# Designing a minibinder against a Gp138 family spike protein

The target was a Gp138 family membrane-puncturing spike protein from Lactobacillaceae.

Target sequence: MPKKVSDPKNKLSDFLTEELIPMIQAAINCHIVGRVISYDKSRHVCDVQPLPLQSDKDKRAALTECVVPASIWQTDEAMVALKAPDYKKMKVGSVVWIGYCDREMDNWTGSSNYQLESKRMHSLQDPVVEAVIKP

Starting binder sequence: SRRARRLRRLRAHRKELRRPVLHLVRVFRQYLLGEDPDEVTLSEDELNAALDRHDGDPVAAAIEFMLQALQ

Here is the predicted structure of the unmutated complex.
Amino acid sequence: MPKKVSDPKNKLSDFLTEELIPMIQAAINCHIVGRVISYDKSRHVCDVQPLPLQSDKDKRAALTECVVPASIWQTDEAMVALKAPDYKKMKVGSVVWIGYCDREMDNWTGSSNYQLESKRMHSLQDPVVEAVIKP
Amino acid sequence: SRRARRLRRLRAHRKELRRPVLHLVRVFRQYLLGEDPDEVTLSEDELNAALDRHDGDPVAAAIEFMLQALQ
């Protein structure tokens, strides 16, 4: 509520506190709940539809090629092979917890260190499945 | 390549990223330059190109346009 409308210090302070800082906070991607919409088991990646809507009630864009860790796919394969009677593997329709890597994964290939080629941080481009919430 | 694939992923998110970029630039020009925000126009192509230059960082893209407005 700008009681000092023509004071330049108040305008800058309002812009920083009410617009810029909240936008920076919103641009930092941490986690999101999503639904698996496709799963490439041979490549260990899946596509995920984020469940939270945008503020205008539109769906968010799908996260593509989310990394599926061995803690998920290897466990799934082992339990299926053991014929565990109540076990449910991750599949299309599963609800998952998505994390975004702090830095780009473009040059990541295995267990070796890798160089970054961009300044990308906390990006929608670097999603990982961290857990299955509902198989 | 992995870079090309990730750039394609960025393009899928452009629509949701353009709105906050344009909003921040409009508010900056309104609050600090005294301009009518309705007269601040940036095309989808301009917004997409800035997002591409900054690897999908909407804050960095908005700052680029703010700096242009100060020239």

All structures and binding changes described here were predicted by computation, not observed in experiments.

## The long first helix

In trial 1, following Arg6Ala/Leu24Ile/Phe28Leu, the binder was predicted to bind far more weakly. In the starting design, Arg6 formed a salt bridge with target Asp106, while Leu24 and Phe28 covered the hydrophobic patch around target Phe15. The variant could not be placed reliably, so lost charge pairing and poorer packing were only possible causes.

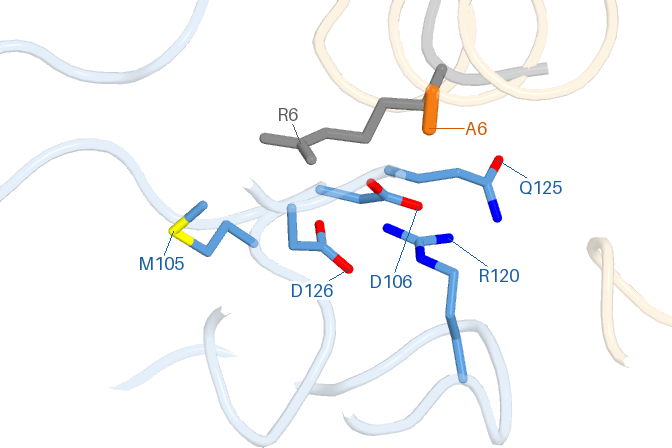
Arg6Ala near target Asp106 and Arg120, with the old side chain gray, the new one orange and target residues blue. Dashes in these pictures mark polar contacts in a single prediction; the text follows the consensus of the predictions, so the two can differ.

Trial 2, Arg9Leu/Glu16Tyr/Leu32Phe, left computed affinity about the same. Binder Leu9 gave up a salt bridge to target Glu65, Tyr16 traded a hydrogen bond for packing against target Gln54, Arg60 and Ala61, and Phe32 kept leucine's partners. Added packing may have offset the polar losses. The starting design remained the parent sequence.

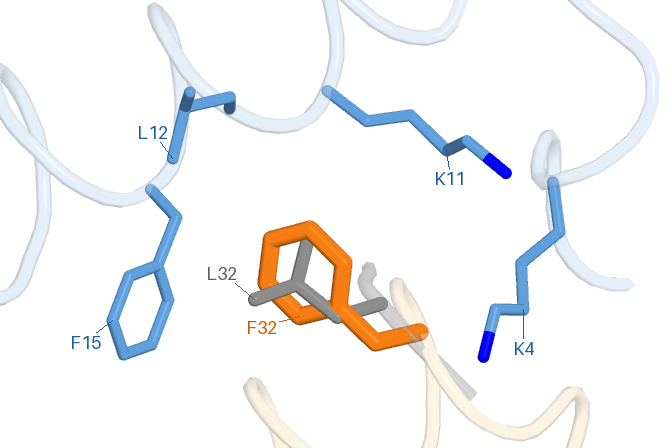
Leu32Phe beside target Lys11, Leu12 and Phe15.

Predicted binding after Arg9Gln/Ala12Ile/Leu24Phe, trial 3, was weaker. Glutamine removed the charge that had paired with target Glu65, and phenylalanine added bulk where binder Leu24 had fitted among target Phe15, Glu19, Leu20 and Met23. Without a dependable model of the complex, the cause stayed open.

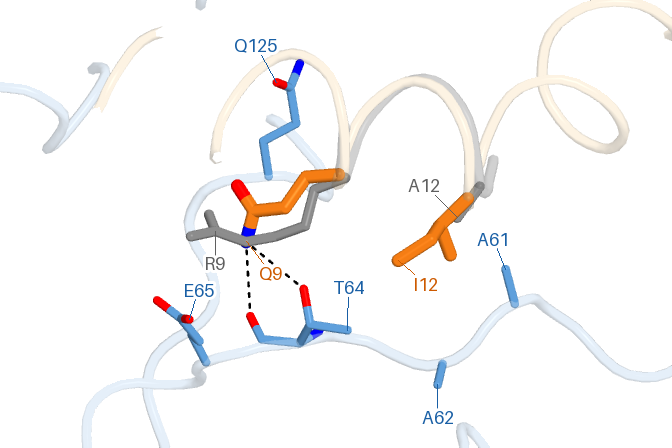
Arg9Gln and Ala12Ile near target Ala61, Thr64 and Glu65.

In trial 4, the Arg2Asn/Arg14His/Phe28Trp form was predicted to perform better than the parent sequence, and replaced it. Binder Asn2 lost arginine's contact with target Asp106, and position 14 had no stable partner before or after. Trp28 offered target Phe15 a larger aromatic face, while binder Arg6 gained a salt bridge to target Glu117. Either could have helped, but no substitution was tested alone.

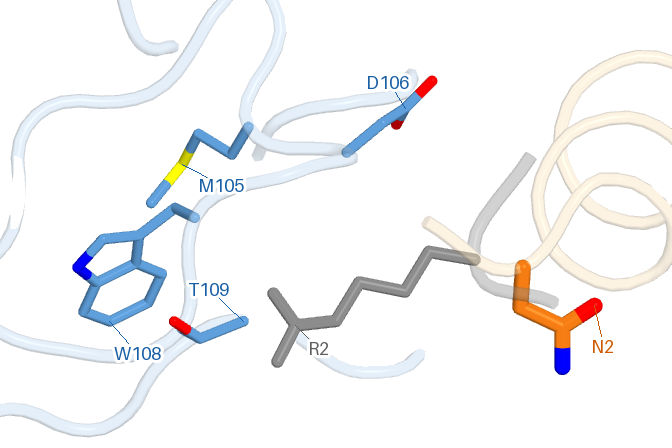
Arg2Asn near target Asp106 and Trp108.

Against the parent sequence, Val27Lys/Leu32Ile/Pro58Thr won on predicted binding in trial 5 and was carried forward. Binder Lys27 still lay against target Phe15 and Glu19, a plausible home for a long aliphatic chain with a positive tip, although no salt bridge appeared. Ile32 restored a contact with target Leu12 that trial 4 had lost. In the binder's third helix, Thr58 only grazed target Met23 and Ala27, where proline had packed.

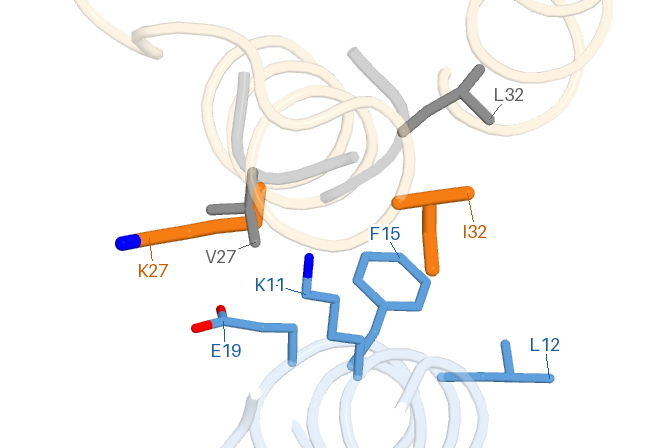
Val27Lys and Leu32Ile beside target Leu12, Phe15 and Glu19.

## The target's polar loops

Following Arg6His/His13Tyr/Arg19Lys in trial 6, modelled binding was stronger, and this became the parent sequence. Binder Arg6 had paired with target Asp106 but sat near the like charge of target Arg120; His6 instead hydrogen-bonded to target Arg120 and Gln125. The larger Tyr13 extended its packing to target Leu63 and Gln125 and bonded to the backbone of Thr64. Binder Lys19 gave up arginine's hydrogen bonds but bridged to target Asp58 as well as Asp56. Any of these may have contributed.

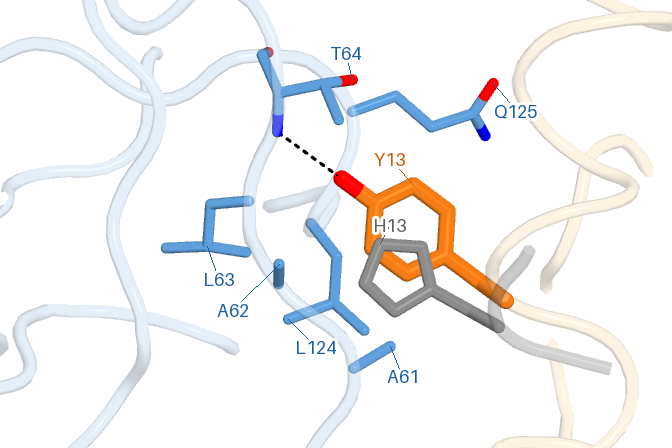
His13Tyr among target Ala61, Leu63, Thr64, Leu124 and Gln125.

In silico, Leu17Tyr/Ala69Ser hardly altered affinity in trial 7 and was not kept. Binder Tyr17 rested on target Leu124, which leucine had only brushed, and position 69 stayed out of the interface. Binder Tyr13 lost its bond to target Thr64, perhaps cancelling the gain.

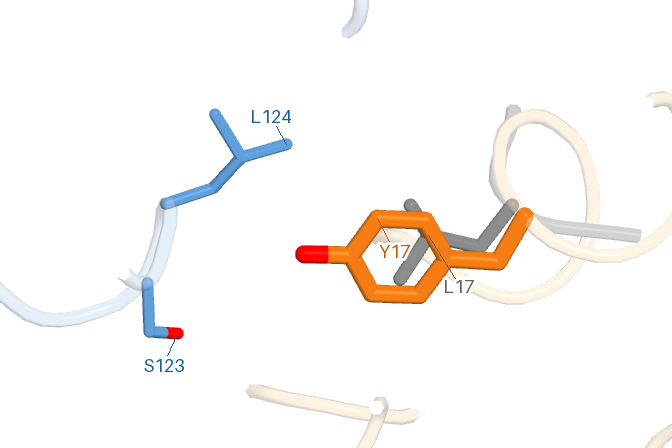
Leu17Tyr near target Ser123 and Leu124.

Binding after Arg9Ile/Glu16Ala/Thr58Glu, trial 8, was predicted to be weaker. Binder Ile9 could not make arginine's hydrogen bonds to the target backbone at Thr64 and Gln125. Ala16 lost both the salt bridge to target Arg60 and the bond to the Ala61 backbone. Packing of Glu58 against target Met23 and Ala27 apparently did not compensate.

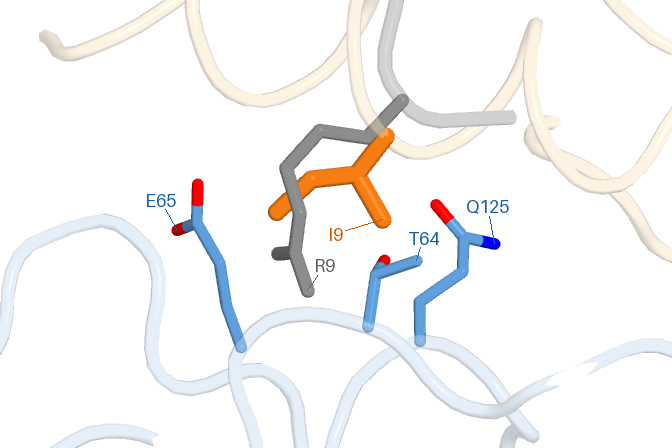
Arg9Ile beside target Thr64, Glu65 and Gln125.

## The patch around target Phe15

In trial 9, the Arg3Ala/Tyr31Trp/Met66Pro form performed far worse than the parent sequence in the predictions. Binder Tyr31 had hydrogen-bonded to target Glu18 and, like Met66, touched target Phe15. Tryptophan lacks that hydroxyl, and proline may have disrupted the third helix, but no trustworthy bound arrangement emerged to support either explanation.

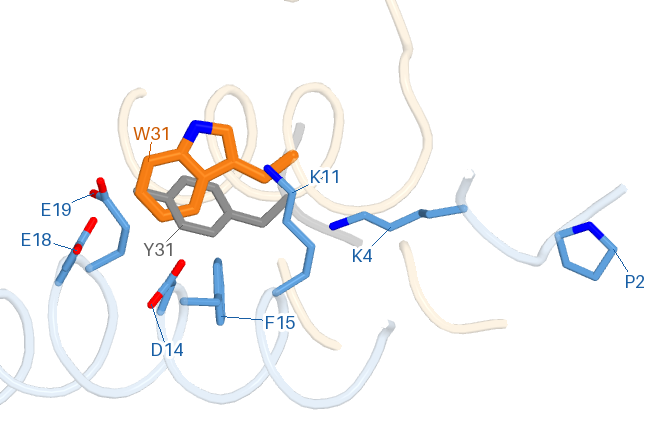
Tyr31Trp near target Asp14, Phe15 and Glu18.

Against the parent sequence, Pro20Asp/Leu24Phe/Lys27Ile lost heavily on computed binding in trial 10. Binder Phe24 reached target Leu20 and Met23 but no longer Phe15 or Glu19. Ile27 added contact with target Met23, and Asp20 found no partner. Binder His23 and Tyr31 lost their hydrogen bonds to target Glu19 and Glu18, suggesting a disturbed fit between the helices. Both variants carrying Phe24 fared poorly, though neither isolated it.

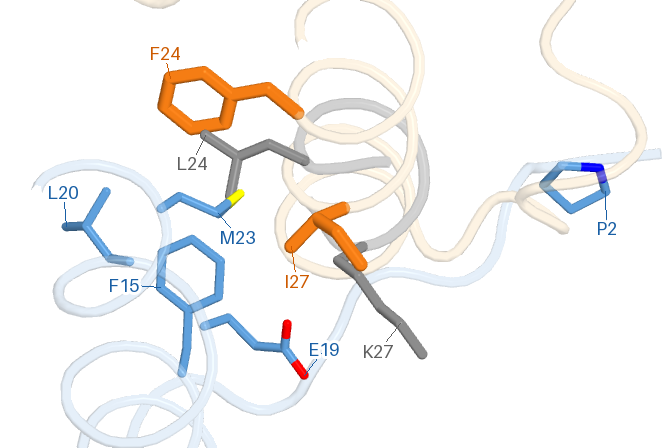
Leu24Phe and Lys27Ile beside target Phe15, Glu19, Leu20 and Met23.

## Around target Arg120, Gln125 and Arg60

Following His6Arg/Thr58Asp in trial 11, the binder was expected to bind about as strongly as before, and the parent sequence stayed. Binder Arg6 formed salt bridges with target Asp106 and Glu117 but again approached Arg120, while Asp58 touched target Met23. This tie cautioned against crediting trial 6 to histidine alone.

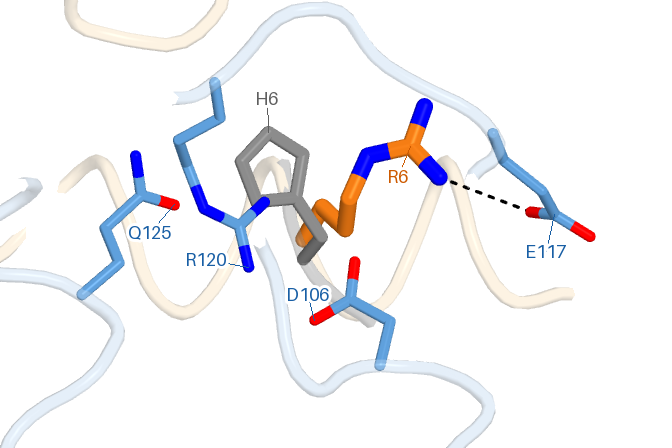
His6Arg among target Asp106, Glu117, Arg120 and Gln125.

In silico, Leu10Phe/Glu16Arg/Val59Ala lowered affinity sharply in trial 12. Binder Phe10 lost contact with target Gln125, and the charge reversal at position 16 removed the salt bridge to target Arg60. The small Ala59 scarcely reached target Met23 and Ile24, against which valine had packed. All three sites loosened, so the blame may have been shared.

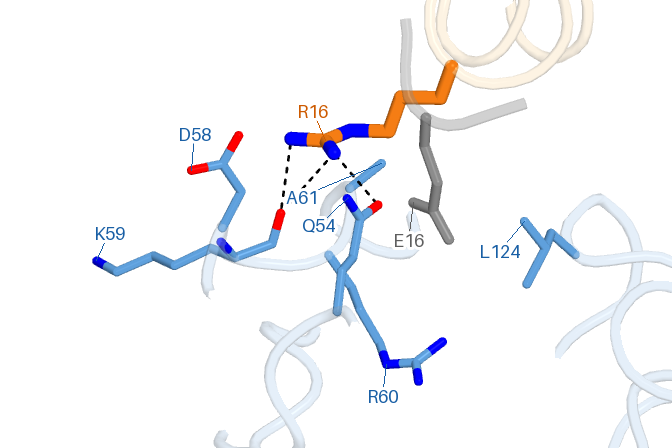
Glu16Arg near target Gln54, Arg60 and Ala61.

Modelled binding after His6Tyr/Tyr31Leu/Met66Leu, trial 13, was weaker. Binder Tyr6 kept the hydrogen bond to target Gln125 but not to Arg120, and Leu66 still met target Phe15. Leu31 lost tyrosine's packing against target Asp14, Phe15 and Glu19 and its bond to Glu18, making it a likely contributor.

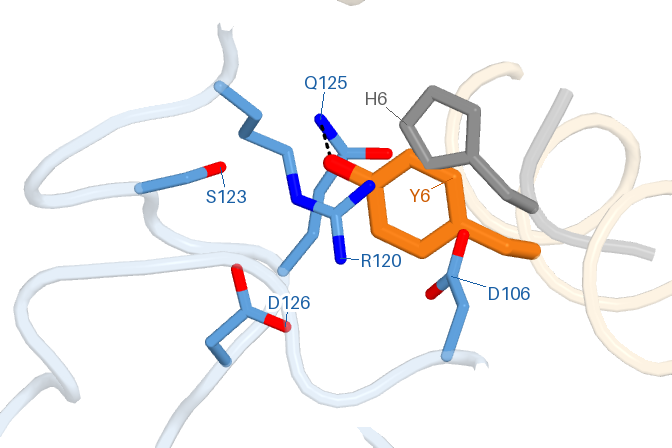
His6Tyr beside target Arg120 and Gln125.

In trial 14, the Ala12Leu/Ala60Lys form was predicted to outperform the parent sequence and took its place. Binder Leu12 only skimmed target Ala61 and Thr64, and Lys60 made no lasting contact. Elsewhere, binder Arg5 gained a salt bridge to target Asp106, while Tyr13 lost some interactions. The contacts did not clearly explain the improvement.

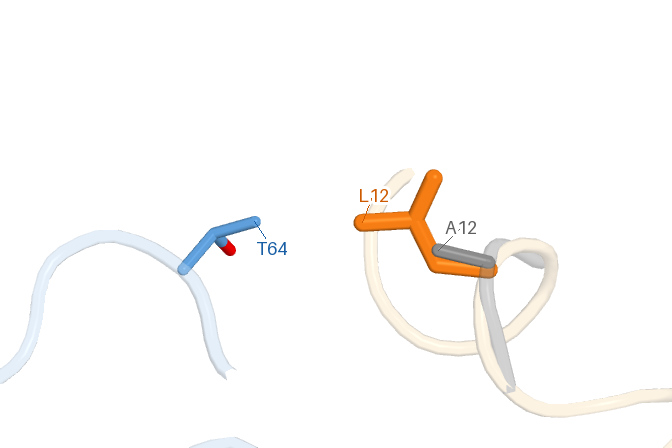
Ala12Leu near target Thr64.

## The target loop from Gln54 to Glu65

Against the parent sequence, Glu16Asp/Lys19Gly/Asp55Leu lost by a wide margin on predicted binding in trial 15. The variant's placement was uncertain, so any explanation was tentative. The shorter Asp16 may not have reached target Arg60, and Gly19 removed the charge facing target Asp56 and Asp58 while possibly loosening the helix. In the binder's loop, Leu55 could not reproduce aspartate's hydrogen bond to the target Lys119 backbone.

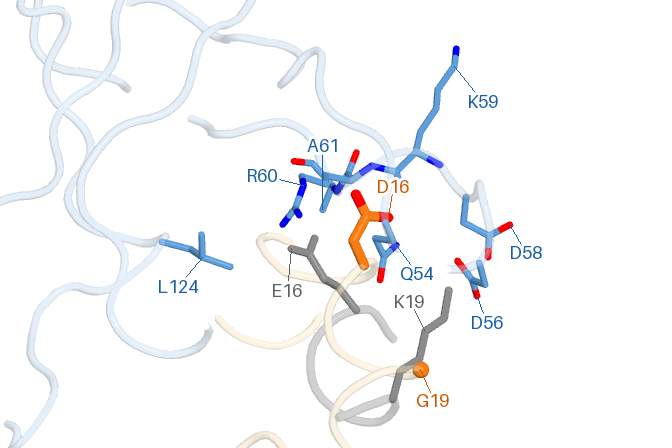
Glu16Asp and Lys19Gly, laid onto the parent's pose, near target Asp56, Asp58 and Arg60.

Following Arg9Phe/Glu16Val/Ile32Lys in trial 16, the binder was predicted to bind far more weakly. Binder Phe9 and Val16 touched target Glu65 and Ala61, respectively, but made none of their predecessors' polar bonds. Lys32 lost isoleucine's packing against target Lys11 and Leu12. The chemistry seemed mismatched both ways, with hydrophobic groups at polar sites and a charge at a packing site.

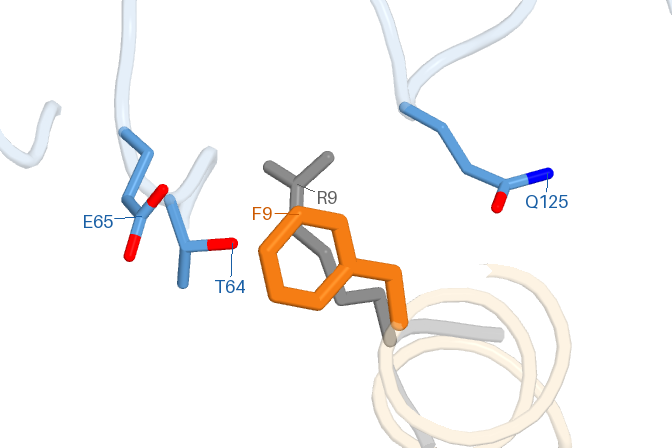
Arg9Phe near target Thr64, Glu65 and Gln125.

In trial 17, Leu10Tyr/Lys19Glu/Ile32Ala greatly lowered computed affinity. The binder's new Glu19 put a negative charge beside target Asp56, and Ala32 no longer reached target Lys11 or Leu12. Binder Lys15 took over the salt bridges to target Asp56 and Asp58, and Tyr10 leaned on target Gln125, but these gains were apparently insufficient.

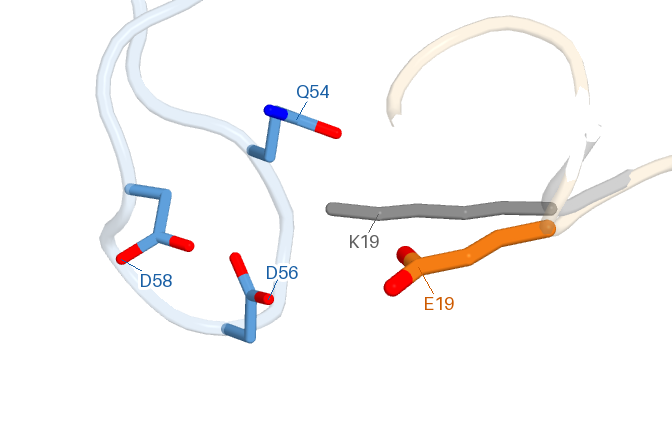
Lys19Glu beside target Gln54, Asp56 and Asp58.

## The whole interface

The best design came from trial 14. It combined the substitutions of trials 4, 5, 6 and 14, had a confidently modelled interface, and was predicted to bind far better than the start.

Final binder sequence: SNRARHLRRLRLYHKELRKPVLHLVRKWRQYILGEDPDEVTLSEDELNAALDRHDGDTVKAAIEFMLQALQ

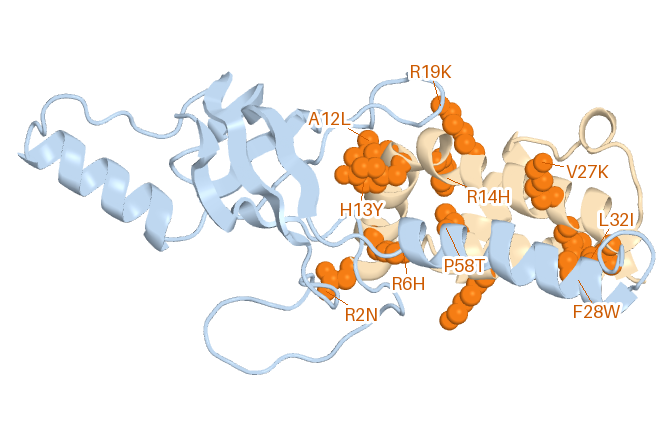
The final complex, with the target pale blue, the binder pale orange and side chains that differ from the start as orange spheres.

Along the target's helical surface, the predictions favored hydrophobic packing from binder Leu24, Trp28, Ile32, Val59 and Met66. Beside these lay the long chain of Lys27 and the hydrogen-bonding rings of His23 and Tyr31.

Along the target's loops, they favored matched polar chemistry: binder Arg9 bonding to the backbone, an acidic Glu16 facing target Arg60, and a basic Lys19 facing target Asp56 and Asp58. Binder Tyr13 supplied aromatic packing, Asp55 bonded to the target Lys119 backbone, and position 6 accommodated histidine or arginine.

The predictions disfavored variants that removed or reversed the charges at binder positions 16 and 19, put phenylalanine at 24, shrank 31, 32 or 59, or introduced proline or glycine into a helix. Because substitutions always came in groups, each of these preferences remained an inference.